# Fitting an antibody to a helical site on PBS lyase

How can an antibody cover a patch where leucines lie among arginines and glutamates? Nonpolar side chains favor burial, while charged ones give up water reluctantly unless offered a partner. A cyanobacterial PBS lyase poses this problem for an antibody Fv.

Target: MNILDRQSDSEKLQHLSDFHPYKPMRPSERLRYLLELRHFLSDWTIACCFHLARQEQWSLTAEQILASLRSPTGFVREAVLAYLRVASPRTLRELLPLLRNDPDRLVATQVTQLMAELGLNSQPRRAV

Starting binder: VH: QVQLQQSGAELVRPGTSVKISCKASGYTSDDYSFGWVKQRPGHGLEWIGDIWTENGKTNYNEKFKGKATLTADTSSSTAYMQLSSLTSEDSAVYFCATGLLFLDYWGQGTTLTVSS VL: DIQMTQSSSSFSVSLGDRTTITCKASEDVGFFLAWFQQKPGNAPRLLISGANTLRTGVPSRFSGSGSGKDYTLSITSLQTEDVATYYCQQVKSYPYTFGGGTKLEIK

Backbone model:
Amino acid sequence: MNILDRQSDSEKLQHLSDFHPYKPMRPSERLRYLLELRHFLSDWTIACCFHLARQEQWSLTAEQILASLRSPTGFVREAVLAYLRVASPRTLRELLPLLRNDPDRLVATQVTQLMAELGLNSQPRRAV
Amino acid sequence: QVQLQQSGAELVRPGTSVKISCKASGYTSDDYSFGWVKQRPGHGLEWIGDIWTENGKTNYNEKFKGKATLTADTSSSTAYMQLSSLTSEDSAVYFCATGLLFLDYWGQGTTLTVSS
Amino acid sequence: DIQMTQSSSSFSVSLGDRTTITCKASEDVGFFLAWFQQKPGNAPRLLISGANTLRTGVPSRFSGSGSGKDYTLSITSLQTEDVATYYCQQVKSYPYTFGGGTKLEIK
């Protein structure tokens, strides 16, 4: 994956979209494929993938969502939450309480606002 | 209601392999993981690994790498665990369980006995 | 690997009493903590997720508390059906390790 390490985030996304001329992938499949390589991507690229999926209404796998929600980088976690709010409110309700007291101030503010919007402020032991 | 049905008890010789199945029923189309847990008599629960059926991604406890191989067939909603090079230390009850992050639903367990 | 320690391997408790089971993580696991109940011959049952979220169908006499490294499962007014082994599990990072278990017995 050394070629991906040398390219700008925009070039990485374009490279994968043009990679298979005799087996073209849909943009959503290319994005999911790129996130399988997330260990070789910058945090900025990962966040951009979630913002693009949110904007284009493309689905991502639960594994990719959960892996990125655990990022040590706050703006990645913020991008995942923004994606979930649009793409999967049910998954957001399940995962949002896990980020209470998030160490990143902006994420913590986002979590507090989202929990209020979803009626999750007190924990009356509601689950699946 | 999600229900998990595991394959039946196994009695096998050392050095062989076994494949335990775990079939889920009552699923919606939600993306879940299948986790696997070992329990020996007098021992607690050991997390073996999990598999995410939509993208095939697997995660293993390092202790079980080389011992356990996790696969899944999304068309049949069935997860599999193959245990190789069996020894008496592999004799245990093996559970599959499923959930997004927390293991909400559990199979009944599969007893494996490795006899010399 | 994050180690989960349940310091007591067993308790003897009287019916109707309140009891607590503790679990200590070797690292901060935040709210990525679950509690399970297991009766002999059965699979574990998820009681508590997210350290303090009671799962559907679990009696309200069960509760969970704690964050960081120190966690507690509480049972108020112990019933005969609560005789079981209780395990904590962290789901903060792989491998998702369990505590050694705490067995409740009736005096």
């Amino acid at each position: 994956m050394n070629i991906l390490d040398r390219q700008s985030d925009s070039e990485k996304l374009q490279h994968l979209s043009d990679f298979h001329p005799y087996k073209p992938m849909r943009p959503s499949e290319r994005l999911r494929y790129l996130l399988e390589l997330r260990h070789f991507l910058s945090d900025w690229t990962i966040a951009c993938c979630f913002h693009l999926a949110r904007q284009e209404q493309w689905s991502l796998t639960a594994e990719q969502i959960l892996a990125s929600l655990r990022s040590p980088t706050g703006f990645v976690r913020e991008a995942v939450l923004a994606y979930l709010r649009v793409a999967s409110p049910r998954t957001l309700r399940e995962l949002l309480p896990l980020l209470r007291n998030d160490p990143d101030r902006l994420v913590a503010t986002q979590v507090t606002q989202l929990m209020a919007e979803l009626g999750l402020n007190s924990q009356p032991r509601r689950a699946v | 209601q999600v229900q998990l049905q595991q394959s039946g008890a196994e009695l096998v010789r050392p050095g062989t392999s076994v494949k335990i199945s775990c079939k889920a029923s009552g699923y919606t189309s939600d993306d879940y993981s299948f986790g696997w847990v070992k329990q020996r008599p007098g021992h607690g629960l050991e997390w073996i690994g999990d598999i995410w059926t939509e993208n095939g991604k697997t995660n293993y406890n390092e202790k079980f790498k080389g011992k356990a191989t996790l696969t899944a067939d999304t068309s049949s909603s069935t997860a599999y665990m193959q245990l190789s090079s069996l020894t008496s230390e592999d004799s245990a009850v093996y559970f599959c369980a499923t959930g997004l992050l927390f293991l909400d639903y559990w199979g009944q367990g599969t007893t494996l006995t490795v006899s010399s | 690997d994050i180690q989960m320690t349940q310091s007591s391997s067993s308790f003897s408790v009287s019916l109707g009493d309140r009891t607590t089971i503790t679990c200590k993580a070797s690292e901060d696991v935040g709210f990525f903590l679950a509690w399970f109940q297991q009766k002999p011959g059965n699979a574990p049952r998820l009681l508590i997720s997210g350290a303090n979220t009671l799962r559907t169908g679990v009696p309200s006499r069960f509760s969970g508390s704690g964050s960081g490294k120190d966690y507690t499962l509480s049972i108020t007014s112990l019933q005969t059906e609560d005789v079981a082994t209780y395990y904590c599990q962290q789901v903060k990072s792989y491998p998702y390790t369990f505590g050694g278990g705490t067995k409740l017995e009736i005096k």

All structures and outcomes here come from computation, with no assay behind them. Each mutant is built on and compared with the template, the best design so far. Numbering is sequential along each chain, and residues without a heavy-chain or light-chain label are the target's.

## Mutant 1

How does heavy-chain L100W, with light-chain V91S and Y94K, affect recognition?

Prediction: Recognition suffers greatly. In the template, heavy-chain Leu100 rests against Leu95, light-chain Val91 hydrogen-bonds to Arg70 through its backbone, and light-chain Tyr94 grazes Arg70. The mutant has no reliable pose, leaving the cause open.

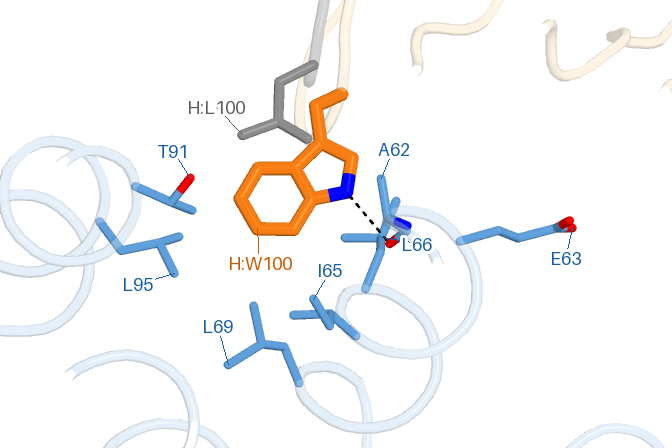
Heavy-chain L100W near Leu66 and Leu95, with the old side chain gray, the new orange and target residues blue. Dashes in these pictures mark polar contacts in a single prediction; the text counts only contacts that most of the models share.

## Mutant 2

Is heavy-chain Y105F, with light-chain Y94W and Y96W, bad news for binding?

Prediction: Yes, binding falls sharply, and the model cannot place the mutant. Heavy-chain Tyr105 has no steady contact to lose, but light-chain Tyr96 packs against Arg70 and hydrogen-bonds to it. Tryptophan lacks the hydroxyl, which may matter.

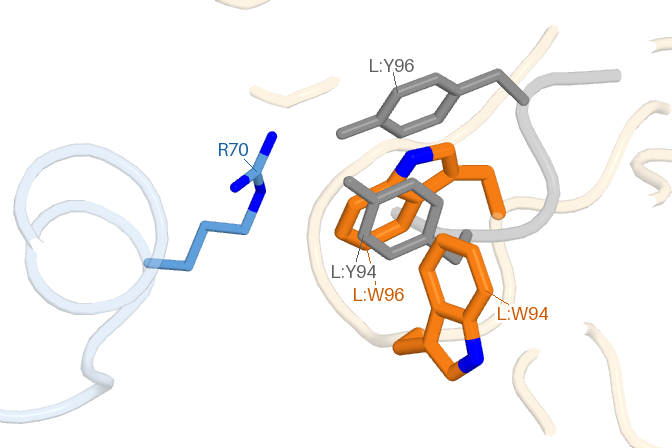
Light-chain Y96W and Y94W with Arg70.

## Mutant 3

Could light-chain N52S and Y96W boost affinity?

Prediction: No, they likely reduce it greatly, leaving no dependable pose. Light-chain Asn52 hydrogen-bonds to Arg100, which serine may not reach. Y96W is again a suspect, though never isolated.

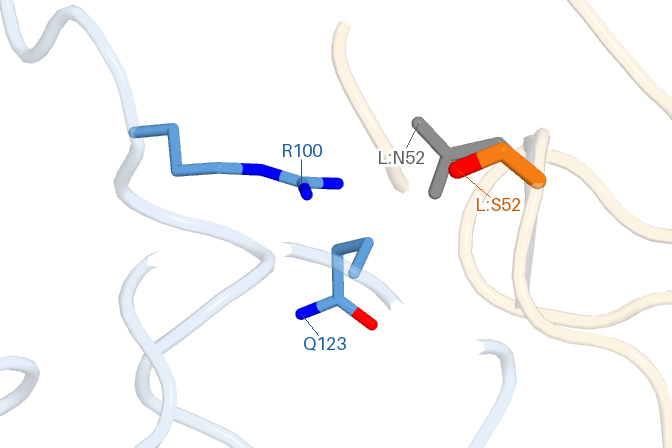
Light-chain N52S near Arg100 and Gln123, overlaid on the earlier pose.

## Mutant 4

What do heavy-chain W52Y and L101W do to recognition?

Prediction: It deteriorates badly, and the pose is uncertain. Heavy-chain Trp52 covers Ala62, Glu63 and Leu66, while heavy-chain Leu101 also meets Leu66. Shrinking one and enlarging the other may spoil their shared fit.

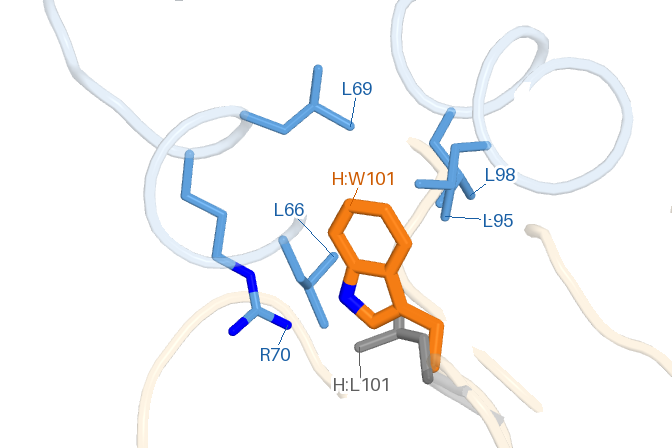
Heavy-chain L101W near Leu66 and Leu95, overlaid on the earlier pose.

## Mutant 5

Does heavy-chain Y32D hurt binding?

Prediction: No, binding rises, and this becomes the template. The tyrosine only brushes Arg90, and the aspartate makes no steady contact, so contacts do not explain the gain. Longer-range attraction to Arg90 is one possibility.

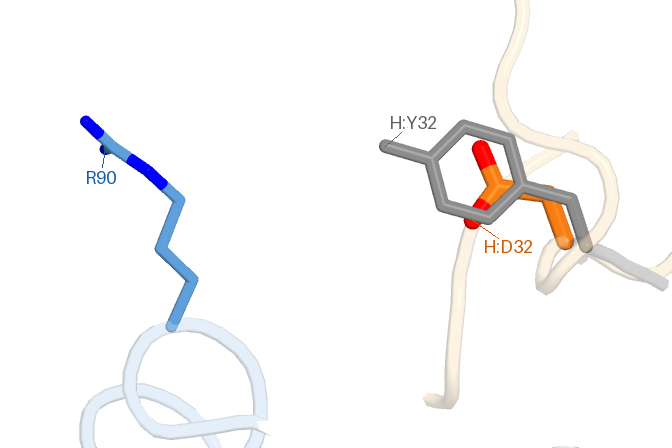
Heavy-chain Y32D with Arg90.

## Mutant 6

Could light-chain Y96E strengthen binding?

Prediction: No, it likely weakens it. A salt bridge to Arg70 replaces the tyrosine's hydrogen bond, and light-chain Phe32 gains packing against that arginine. The charge pair may not repay the cost of pulling glutamate out of water and losing the ring.

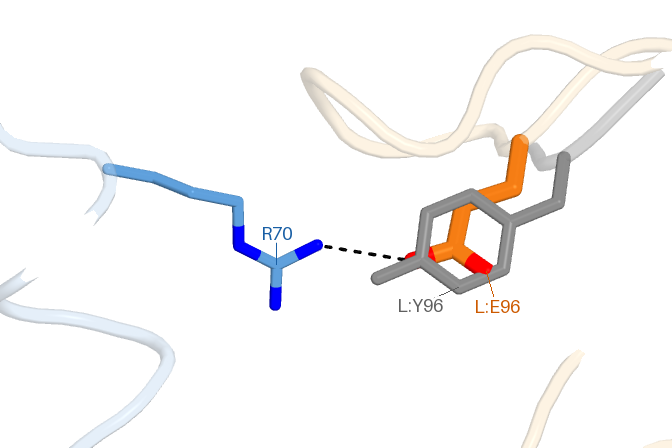
Light-chain Y96E with Arg70.

## Mutant 7

How does recognition respond to heavy-chain L100G and light-chain T53R?

Prediction: It drops steeply, with no credible pose. Light-chain Thr53 has no steady partner in this template, whereas heavy-chain Leu100 nestles against Leu66, Glu94 and Leu95. Glycine would remove that packing, making it the likelier cause.

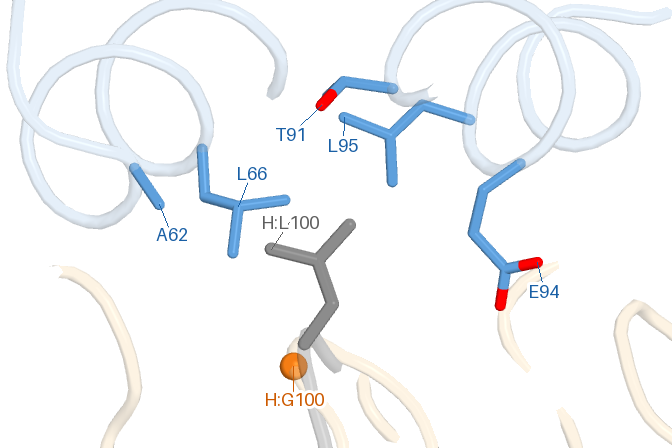
Heavy-chain L100G near Leu66, Glu94 and Leu95, overlaid on the earlier pose.

## Mutant 8

Is heavy-chain K57R a setback?

Prediction: No, binding is about level, and the template stays. Like the lysine, arginine lies against Glu63 and near the positive Arg38. It adds salt bridges to Glu36 and Glu63, perhaps too exposed to water to be worth much.

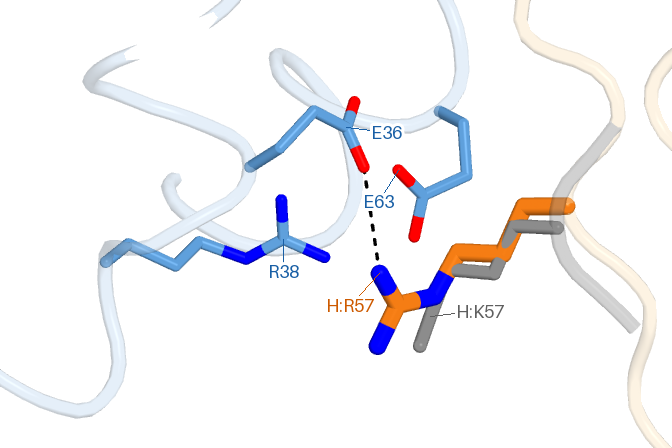
Heavy-chain K57R with Glu36, Arg38 and Glu63.

## Mutant 9

Could heavy-chain K57Y and L100I, with light-chain N52S, raise affinity?

Prediction: No, it likely falls a long way, and no pose is trustworthy. The changes remove a positive charge beside Glu63, shift a side-chain branch beside Leu95 and shorten a partner of Arg100. Any could be responsible.

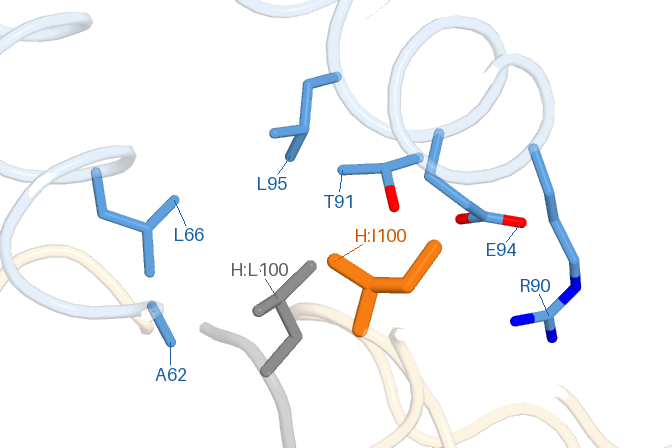
Heavy-chain L100I near Leu66, Glu94 and Leu95.

## Mutant 10

What is the effect of light-chain F32Y?

Prediction: Recognition looks essentially the same, so the template stands. Either ring sits against Leu98, and the added hydroxyl finds no target partner.

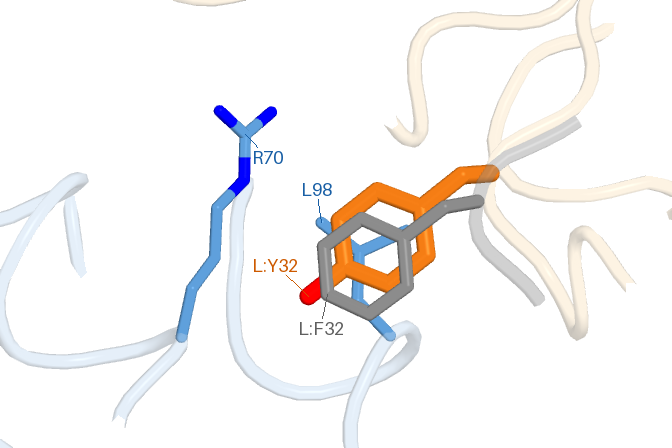
Light-chain F32Y with Arg70 and Leu98.

## Mutant 11

Do heavy-chain D31I and E54N, with light-chain R55N, harm binding?

Prediction: Yes, severely. Heavy-chain Ile31 loses touch with Ala62, which heavy-chain Asp32 now meets. Heavy-chain Asn54 still lies against Thr61 but lacks the glutamate's hydrogen bond to the Ala62 backbone. Light-chain Asn55 forfeits the salt bridge to Glu94. These losses plausibly add up.

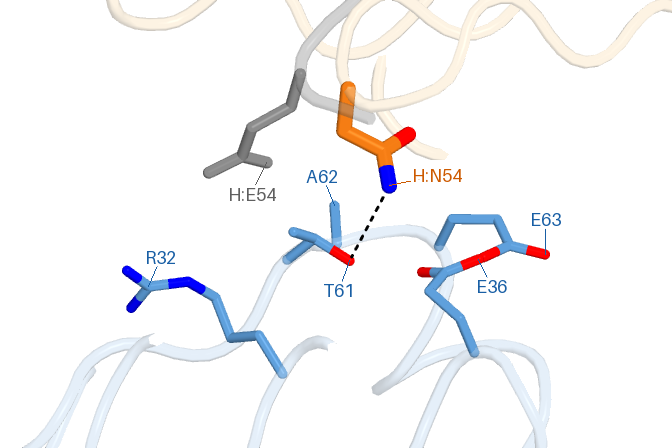
Heavy-chain E54N near Thr61, Ala62 and Glu63.

## Mutant 12

Might heavy-chain W52F, K57R and L100H tighten binding?

Prediction: No, binding is likely much weaker, with no settled pose. K57R alone is neutral, so suspicion falls on the smaller ring over Ala62 and Leu66, and on polar histidine among the target's leucines.

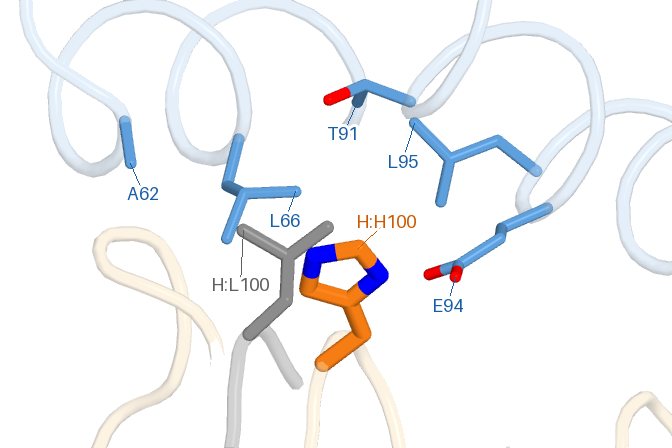
Heavy-chain L100H near Leu66, Glu94 and Leu95.

## Mutant 13

How does heavy-chain L100W alone affect recognition?

Prediction: Recognition suffers greatly, again without a reliable pose. Tryptophan is probably too bulky for the space that leucine fills beside Leu66, Glu94 and Leu95. This change could by itself account for mutant 1.

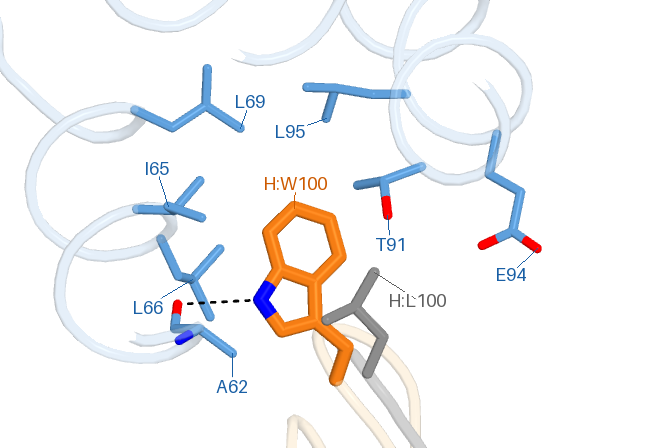
Heavy-chain L100W near Leu66, Glu94 and Leu95.

## Mutant 14

Are heavy-chain D31E and light-chain F32W bad news?

Prediction: No, binding rises, and both enter the template. The longer glutamate keeps Ala62 and reaches Thr91 with a hydrogen bond. The broader tryptophan spans Arg70 and Leu98 and hydrogen-bonds to the Leu98 backbone.

Elsewhere, heavy-chain Asn55 gains a hydrogen bond to Thr61, while Arg70 gains one from the light-chain Lys92 backbone, plus packing from light-chain Tyr96. Neither change can be credited alone.

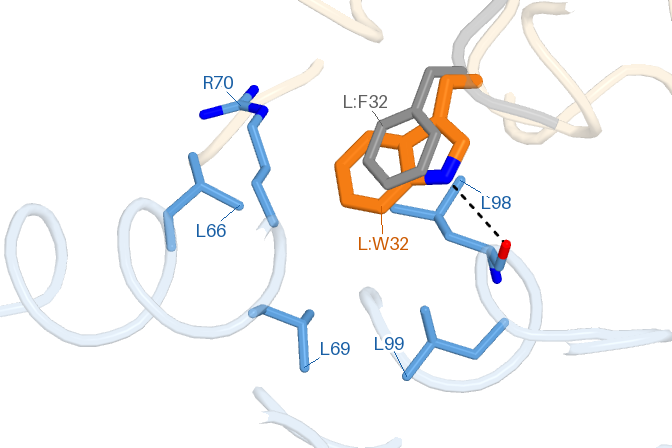
Light-chain F32W with Arg70 and Leu98.

## Mutant 15

Could light-chain N52D, T53R and K92L boost affinity?

Prediction: Yes, they likely do, and all are kept. Light-chain Asp52 turns a hydrogen bond with Arg100 into a salt bridge. Unlike the threonine, light-chain Arg53 lies along Pro97 and Leu120 and hydrogen-bonds to the Leu120 backbone. It also nears Arg100, a repulsion the aspartate may soften. Light-chain Leu92 preserves the backbone bond to Arg70. The gain belongs to the set.

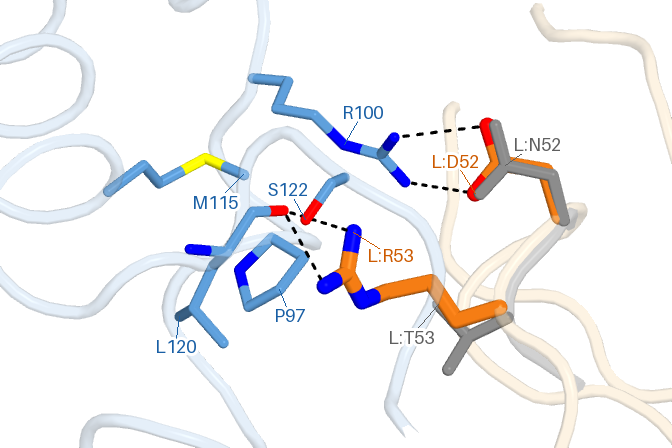
Light-chain T53R and N52D with Pro97, Arg100 and Leu120.

## What the target wants

Mutant 15 is the best overall, with a confidently modelled interface and far better predicted binding than the start. It carries heavy-chain D31E and Y32D and light-chain F32W, N52D, T53R and K92L.

Final binder: VH: QVQLQQSGAELVRPGTSVKISCKASGYTSDEDSFGWVKQRPGHGLEWIGDIWTENGKTNYNEKFKGKATLTADTSSSTAYMQLSSLTSEDSAVYFCATGLLFLDYWGQGTTLTVSS VL: DIQMTQSSSSFSVSLGDRTTITCKASEDVGFWLAWFQQKPGNAPRLLISGADRLRTGVPSRFSGSGSGKDYTLSITSLQTEDVATYYCQQVLSYPYTFGGGTKLEIK

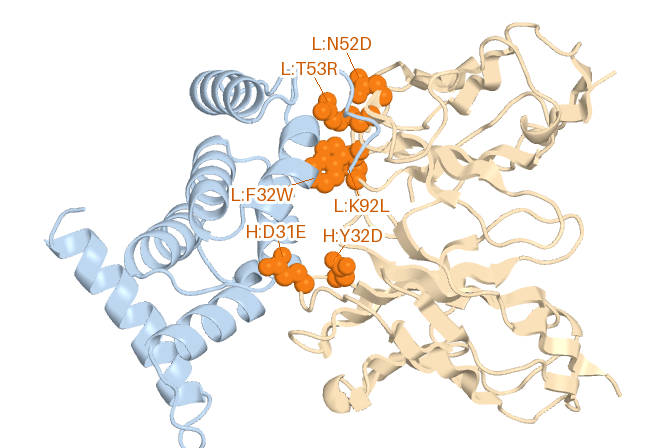
The final complex, with the target pale blue, the binder pale orange and changed side chains as orange spheres.

The predictions favor a closely fitted nonpolar core. Heavy-chain Trp52, Leu100, Leu101 and Phe102, with light-chain Phe31 and Trp32, cover Leu66, Leu95 and Leu98. Arg70 suits aromatic neighbors, including light-chain Tyr96, and backbone hydrogen bonds from light-chain positions 91 and 92.

Around that core, they favor matched polar groups. Heavy-chain Glu31 and Asp32 both pair with Arg90 in the final model, and heavy-chain Glu54, Asn55 and Lys57 engage Thr61 to Glu63. Light-chain Asp52 meets Arg100, light-chain Arg55 meets Glu94, and light-chain Arg53 reaches Leu120.

The models argue against tryptophan at heavy-chain 100, glutamate at light-chain 96, and removing several polar contacts at once. Other replacements of heavy-chain Trp52 and Leu100 look risky, though they appear only in combinations. An added salt bridge does not by itself ensure better predicted binding.